# Redesigning an antibody Fv against a YwbE family protein

Our target is a bacterial YwbE family protein: MKNEYRKNIKPGMEVEIVLKKDQATGKLTNGIVKAILTSSLHHSRGIKVKLDDGQVGRVQKILTDEIGNPLED

Our starting Fv, numbered sequentially along each chain: VH: EVQLVESGGGLVRPGRSLRLSCTVSGFTISDDGVSWVRQAPGKGLEWISFIGSHKGVVTKEYAASVKGRFTISRDDSKNIAYLQMNSLKTEDTAVYYCTRDEILTDYDTIWSRIEVWGQGTTVTVSS VL: DIQMTQSPSSLSASVGDRVTITCRTSQDIKDDLAWYQQKPGKAPKLLIFDADDLHTGVPSRFSGSGSGTVFTLTISSLQPEDFAAYYCQQYDRFPLTFGQGTRLEIK

Folding the sequences together gives this model.
Amino acid sequence: MKNEYRKNIKPGMEVEIVLKKDQATGKLTNGIVKAILTSSLHHSRGIKVKLDDGQVGRVQKILTDEIGNPLED
Amino acid sequence: EVQLVESGGGLVRPGRSLRLSCTVSGFTISDDGVSWVRQAPGKGLEWISFIGSHKGVVTKEYAASVKGRFTISRDDSKNIAYLQMNSLKTEDTAVYYCTRDEILTDYDTIWSRIEVWGQGTTVTVSS
Amino acid sequence: DIQMTQSPSSLSASVGDRVTITCRTSQDIKDDLAWYQQKPGKAPKLLIFDADDLHTGVPSRFSGSGSGTVFTLTISSLQPEDFAAYYCQQYDRFPLTFGQGTRLEIK
């Protein structure tokens, strides 16, 4: 899954993340990646990021490529 | 490179005060969190205090063992954190580490993750 | 406050062995768990965060697993430099709390 690999996520991409408080429900939060917090190249629960608004969570879906174009899949 | 250097430790008598300093480099102290963690001789690790900011609001936290006696603070212009330790007890004898913490939030709640440790400074409280 | 209990408190193993250290928590901490290594006379060093995320520069023989209330640190092939104390620590909520530590001795 693309969201499990650090190389696929860059600052500026639009993503859907799961916040810590929403892990039980799976509710997703949209935002723009500001920083990558996962150190490993791969993480089975998704790469952890900090969004521009400061929120932190694991990426569940990548909505754009690294230059901002929407992804079709 | 992130570095933290503790200073100000020493030998003091019970009831006296000490101020520890944590000089940081490689990051801006106002952008991240700082904790103090101590380790008594032959014992495990005990987190004792945290200072950090989120959305311009400074948050301070204390372990129950030091609350009311210890005060954490920082000087953002000097990139130094402080731990003011008043009313010292023999139980406060330990190596004191400062740490760089990543500040985490889900908008409603702040927490932190300790990432980098200093080398420690020794405080001995003895008659 | 969240109590953290490590098992075993100490163990001895040989170079090349696979060792496992367990950390149990009194409340659900999701995956907000870190493992630290501390060698005698040194500051602790972060090994693993978020339960199973290997910190930069840490050898791949170290791994973590678990979520909720039970977590493990595994060393897949023990090396002489792995003689140390190991601590789990939760950061789901303040106050941050550590396990009591596990002393690993190399035979």
């Amino acid at each position: 899954m693309k969201n499990e690999y650090r190389k696929n996520i860059k600052p500026g991409m639009e993503v859907e993340i799961v916040l810590k408080k929403d892990q039980a429900t799976g509710k997703l939060t949209n935002g723009i990646v500001k920083a990558i917090l996962t150190s490993s190249l791969h993480h089975s629960r998704g790469i952890k990021v900090k969004l521009d608004d400061g929120q932190v969570g694991r990426v569940q879906k990548i909505l754009t490529d690294e230059i901002g174009n929407p992804l079709e899949d | 490179e992130v570095q933290l250097v503790e200073s100000g430790g020493g030998l003091v008598r019970p009831g006296r005060s000490l101020r520890l300093s944590c000089t940081v480099s490689g990051f801006t102290i106002s952008d991240d969190g700082v904790s103090w963690v101590r380790q008594a001789p032959g014992k495990g690790l005990e987190w004792i205090s945290f200072i950090g900011s989120h959305k311009g609001v400074v948050t301070k936290e204390y372990a129950a063992s030091v609350k009311g006696r210890f005060t954490i603070s920082r000087d953002d212009s000097k990139n130094i954190a402080y731990l003011q330790m008043n009313s010292l007890k023999t139980e406060d004898t330990a190596v004191y580490y400062c740490t760089r913490d990543e500040i985490l939030t889900d908008y409603d709640t702040i927490w932190s993750r300790i990432e980098v440790w200093g080398q420690g400074t020794t405080v001995t409280v003895s008659s | 406050d969240i109590q953290m209990t490590q098992s075993p408190s100490s163990l001895s193993a040989s170079v090349g062995d696979r060792v496992t250290i367990t950390c149990r928590t009194s409340q659900d901490i999701k995956d907000d768990l870190a493992w630290y290594q501390q060698k005698p006379g040194k500051a602790p060093k972060l090994l693993i965060f978020d339960a199973d995320d290997l910190h930069t520069g840490v050898p791949s023989r170290f791994s973590g697993s678990g979520s909720g209330t039970v977590f493990t640190l595994t060393i897949s092939s023990l090396q002489p430099e792995d003689f140390a104390a190991y601590y789990c620590q939760q950061y789901d909520r303040f106050p941050l709390t550590f396990g009591q530590g596990t002393r690993l001795e190399i035979k």

Every structure and outcome here comes from computational prediction, not from an assay.

## Heavy Y107->F + R113->G

We begin in CDR-H3, where heavy Y107 rests against target Q55 and heavy R113 sits near the similarly charged target K48. The mutant underperforms in silico, so the start remains our parent sequence. No reliable binding pose emerges, and we cannot separate the lost hydroxyl from the lost arginine.

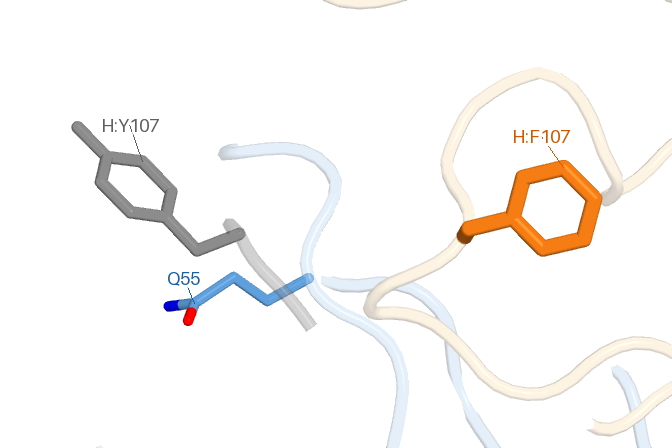
Heavy Y107->F overlaid on the parent's pose, with the old side chain gray, the new one orange and target Q55 blue. The close-ups each come from a single predicted structure, whose polar contacts are dashed; the discussion ignores those that don't recur across predictions.

## Heavy T105->A + Y107->R

Heavy T105 hydrogen-bonds to target V56, backbone to backbone, while heavy Y107 leans on target Q55. This mutant ranks far better and becomes the parent sequence.

Alanine keeps the backbone bond. The arginine lies against target L19 and K21, makes a backbone hydrogen bond to Q55 and forms a salt bridge with D22. These gains plausibly outweigh the nearby positive charges of target K21 and K27 and a lost backbone bond from light T56 to target S39, though neither change is tested alone.

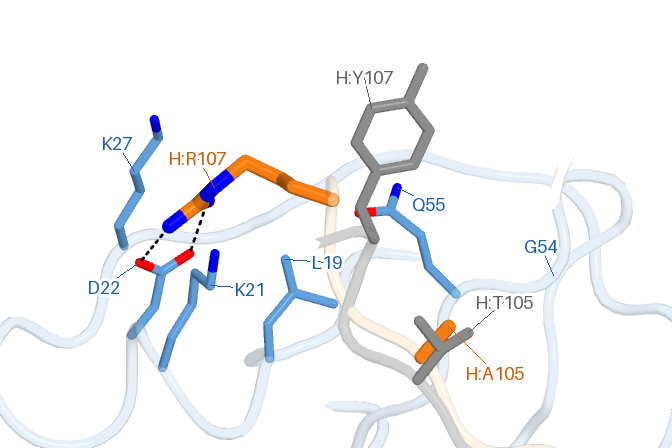
Heavy T105->A + Y107->R with target L19, K21, D22, K27 and Q55.

## Light F49->M + D50->N

Light F49, in the framework, touches target S39, and light D50 in CDR-L2 forms salt bridges with target K48 and R58. The pair is expected to hurt badly, and we leave it behind. The pose becomes uncertain, perhaps because asparagine cannot balance those positive charges, perhaps because the aromatic ring is gone.

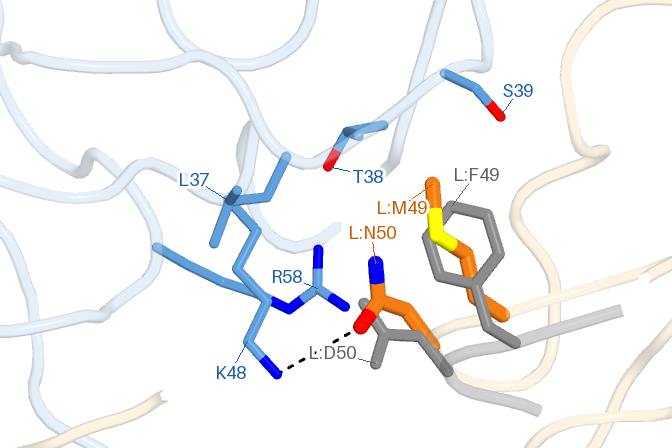
Light F49->M + D50->N with target S39, K48 and R58.

## Heavy L104->A

Back in CDR-H3, heavy L104 nestles against target V56. With alanine there, we expect a much weaker binder, so leucine stays. The Fv can no longer be placed reliably, and this single change suggests that hydrophobic bulk here anchors the loop.

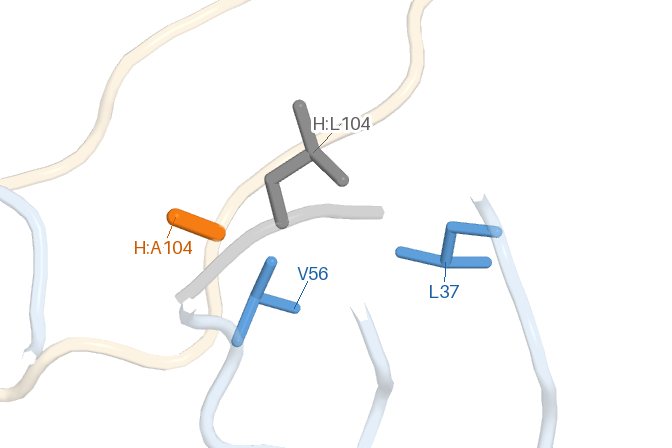
Heavy L104->A with target L37 and V56.

## Heavy E102->A + light D92->P

Heavy E102 touches target L37 and pairs with target K50. Light D92, in CDR-L3, holds target K20 through a salt bridge and a backbone hydrogen bond. The mutant ranks far worse and is dropped. It has no dependable pose, possibly because both lysines lose acidic partners, although proline may also distort its loop.

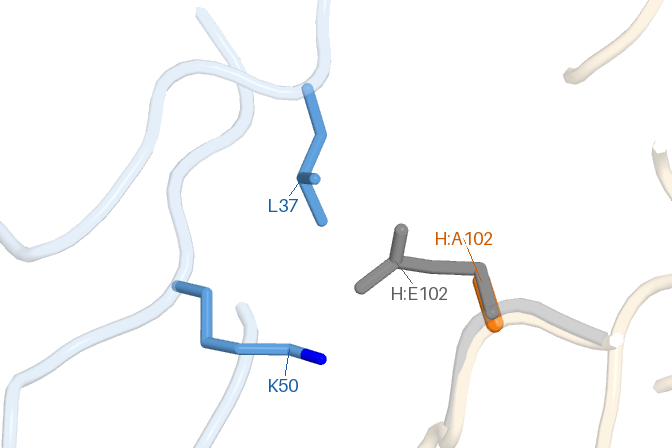
Heavy E102->A overlaid on the parent's pose, with target L37 and K50.

## Light D31->H

In CDR-L1, light D31 forms salt bridges with target R45 and R58. Histidine outperforms it in silico and joins the parent sequence. The ring lies against target R45, while both bridges disappear and light D50 loses its packing against target K48. Ring packing may suit this arginine, but the contacts do not fully explain the gain.

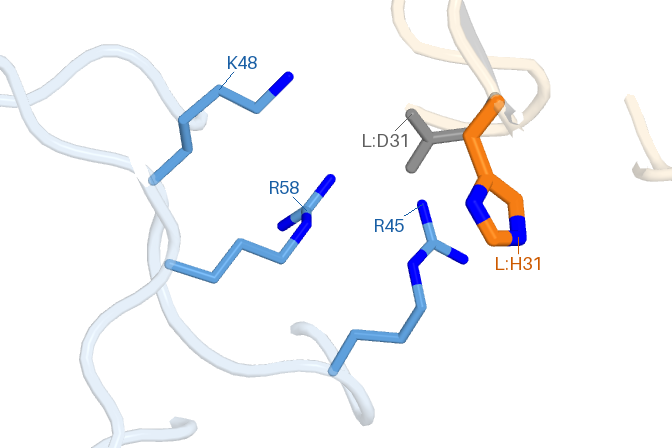
Light D31->H with target R45, K48 and R58.

## Light D53->Q + L54->T

In CDR-L2, light D53 hydrogen-bonds to the target's S39–S40 loop, and light L54 adds a backbone bond to target S39. These changes are expected to hurt greatly, and we keep neither. No convincing pose remains. Glutamine may be too long for that polar network, or threonine may disturb the backbone.

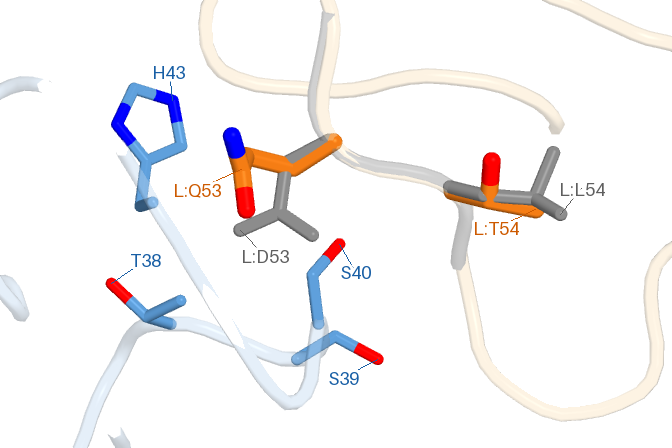
Light D53->Q + L54->T overlaid on the parent's pose, with target T38, S39, S40 and H43.

## Heavy E102->R + A105->G + R107->P

Here heavy E102 pairs with target K50, heavy A105 bonds to the target V56 backbone, and heavy R107 pairs with target D22. The mutant underperforms severely in silico, so the parent sequence stands. Its placement is unresolved. Charge reversal beside a lysine could be responsible, as could glycine and proline reshaping CDR-H3.

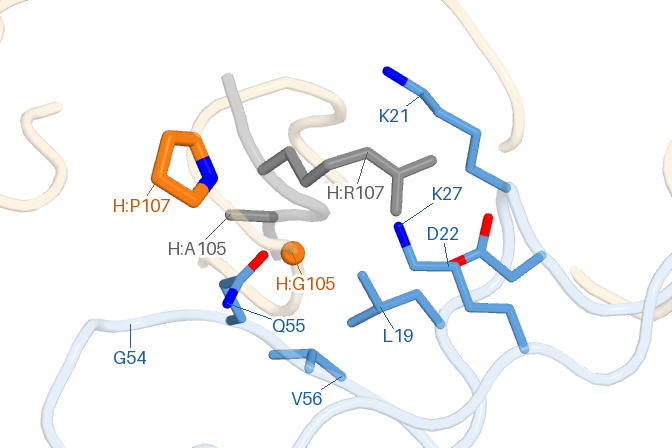
Heavy A105->G + R107->P overlaid on the parent's pose, with target L19, K21, D22, Q55 and V56.

## Light K30->D + H31->D

Light K30 lies alongside target K20, and light H31 against target R45. With two aspartates, the mutant ranks far worse and is set aside. Light D31 recovers its bridges to target R45 and R58, but light D30 only grazes target Q23. The reversal undoes an earlier gain, and lost packing at target K20 probably adds to the cost.

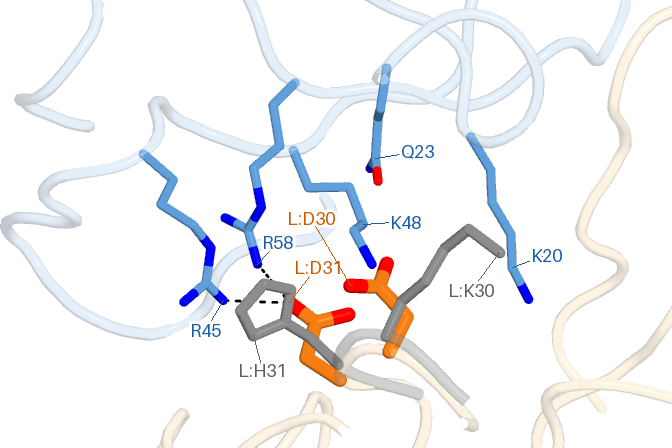
Light K30->D + H31->D with target K20, Q23, R45 and R58.

## Heavy H54->Y + heavy T109->S + light D32->E

Heavy H54 in CDR-H2 covers target G54, heavy T109 brushes target K21, and light D32 pairs with target K20. Together, the changes are expected to help, and all three enter the parent sequence.

Both heavy positions keep their contacts. Light E32 now rests against target K20 and bridges to target K48, where light D50 also regains its packing. Glutamate's extra reach is a plausible explanation, but this mutant does not isolate it.

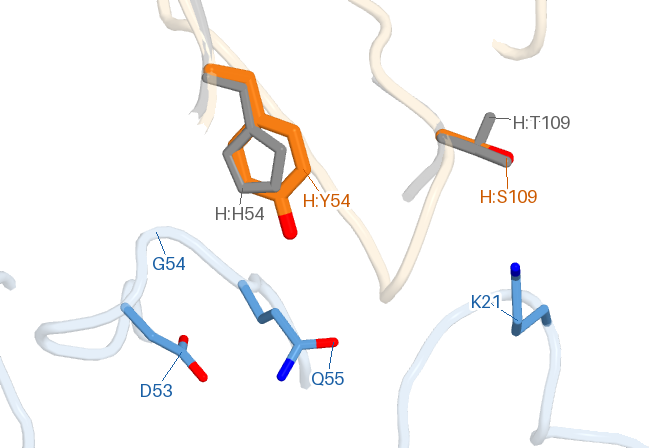
Heavy H54->Y + T109->S with target K21, D53, G54 and Q55.

## Heavy D31->E + heavy I110->L + light H55->Q

Heavy D31 and I110 have no persistent target contact, and light H55 only skims target S39. The mutant is expected to be a much weaker binder, and we discard it.

Heavy L110 gains a backbone bond to target K20, heavy K55 meets target D53, and heavy W111 reaches target K48 and V56. However, heavy E102 and I103 let go of target K50, and heavy E102 also leaves target L37. CDR-H3 seems to shift, giving up more than it gains.

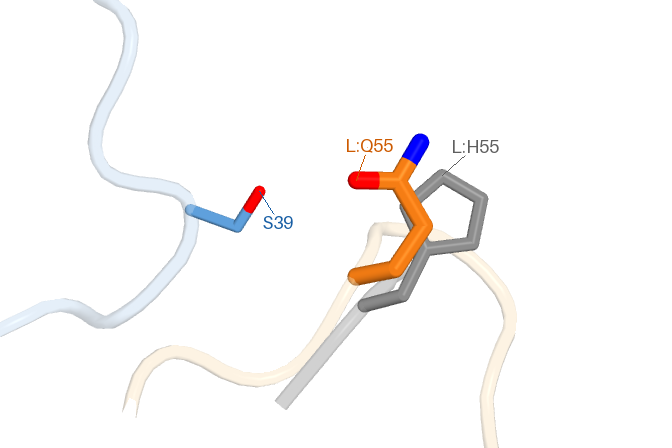
Light H55->Q with target S39.

## Heavy A105->N + heavy W111->Y + light H55->S

Heavy A105 bonds to the target V56 backbone, heavy W111 presses on target K20, and light H55 grazes target S39. This combination ranks far worse, leaving the parent sequence unchanged. Those contacts survive, and heavy Y54 gains a hydrogen bond to the target D53 backbone. But heavy D106 loses its packing against target L19 and its salt bridge with target K21, so the damage may be indirect.

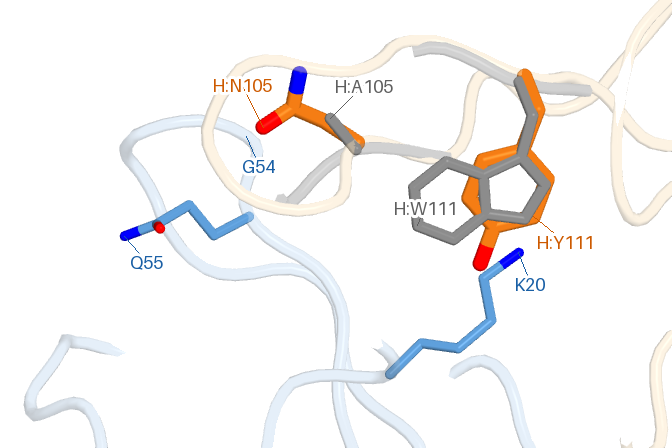
Heavy A105->N + W111->Y with target K20, G54 and Q55.

## Heavy D32->Y

Heavy D32, in CDR-H1, makes no lasting contact with the target. The mutant ranks about the same and is not adopted. Tyrosine finds no partner either, which probably explains the indifference.

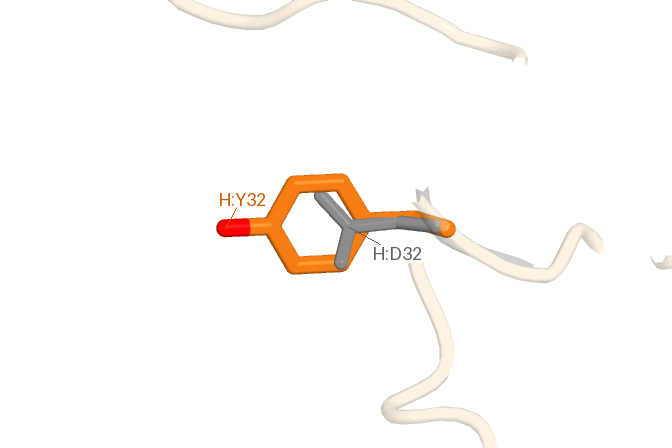
Heavy D32->Y, with no target residue close enough to draw.

## Heavy D106->G + heavy S109->G + light D92->A

Heavy D106 touches target L19 and grips target K21 by both backbone and charge. Heavy S109 brushes that same lysine, while light D92 pairs with target K20. In silico, the mutant underperforms by a wide margin, and we drop it. It finds no trustworthy pose, likely through some mix of lost salt bridges and a floppier CDR-H3.

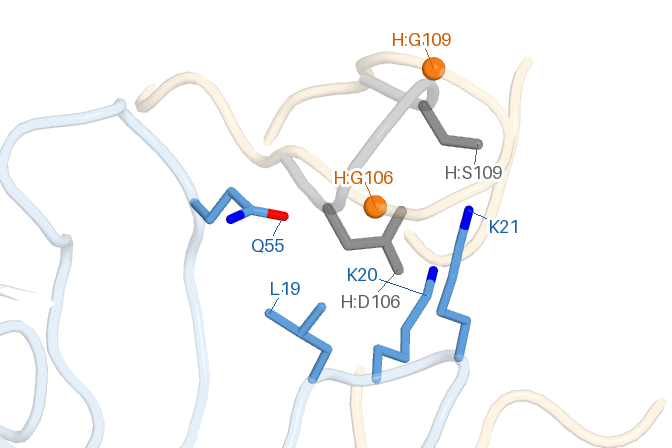
Heavy D106->G + S109->G overlaid on the parent's pose, with target L19, K20, K21 and Q55.

## Heavy D32->Y + G56->S

Neither heavy D32 nor heavy G56, in CDR-H2, steadily touches the target. The changes are expected to be roughly neutral, and the parent sequence stays. The new residues make no stable contact either, suggesting that both lie outside the interface.

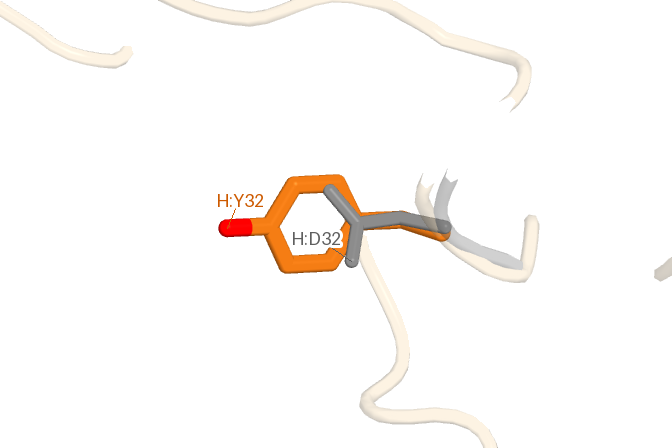
Heavy D32->Y, with no target residue within drawing range.

## Light K30->E + E32->D

Light K30 and E32 both lie against target K20, and the glutamate also bridges to target K48. We expect a much weaker binder and keep neither change. Light E30 merely skims target K20 and Q23, light D32 pairs with target K20 instead of K48, and light D50 loses its packing against target K48. Where an acid reaches seems to matter more than total negative charge.

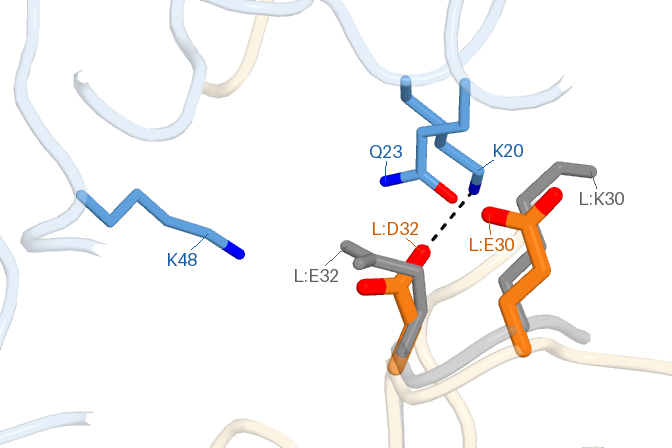
Light K30->E + E32->D with target K20, Q23 and K48.

## What this target wants from a binder

Our best design ranks far better than the start. It carries heavy H54->Y + T105->A + Y107->R + T109->S and light D31->H + D32->E.

Its sequence is: VH: EVQLVESGGGLVRPGRSLRLSCTVSGFTISDDGVSWVRQAPGKGLEWISFIGSYKGVVTKEYAASVKGRFTISRDDSKNIAYLQMNSLKTEDTAVYYCTRDEILADRDSIWSRIEVWGQGTTVTVSS VL: DIQMTQSPSSLSASVGDRVTITCRTSQDIKHELAWYQQKPGKAPKLLIFDADDLHTGVPSRFSGSGSGTVFTLTISSLQPEDFAAYYCQQYDRFPLTFGQGTRLEIK

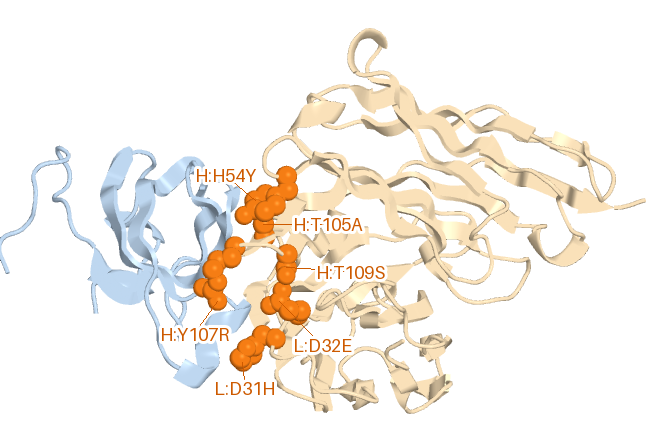
The final complex, with the target pale blue, the binder pale orange and side chains that differ from the start as orange spheres.

The predictions favor well-placed acids against this basic surface: heavy E102 for target K50, heavy D106 for target K21, light D92 for target K20, and light E32 and D50 for target K48, with light D50 also reaching target R58.

They also favor close packing. The cleanest evidence supports a bulky hydrophobe at heavy 104 against target V56, and histidine at light 31 against target R45. Combined changes point to arginine at heavy 107 reaching target D22, lysine at light 30 beside target K20, and aspartate at light 53 for the target's S39–S40 loop. Heavy 103 and 105 contribute through their backbones.

The predictions disfavor shrinking heavy L104, as well as combinations that strip those well-placed acids, make light 30 acidic, or put glycine or proline into CDR-H3. Even conservative changes at heavy 110 and 111 deserve caution, although both mutants also alter light H55, which could share the blame.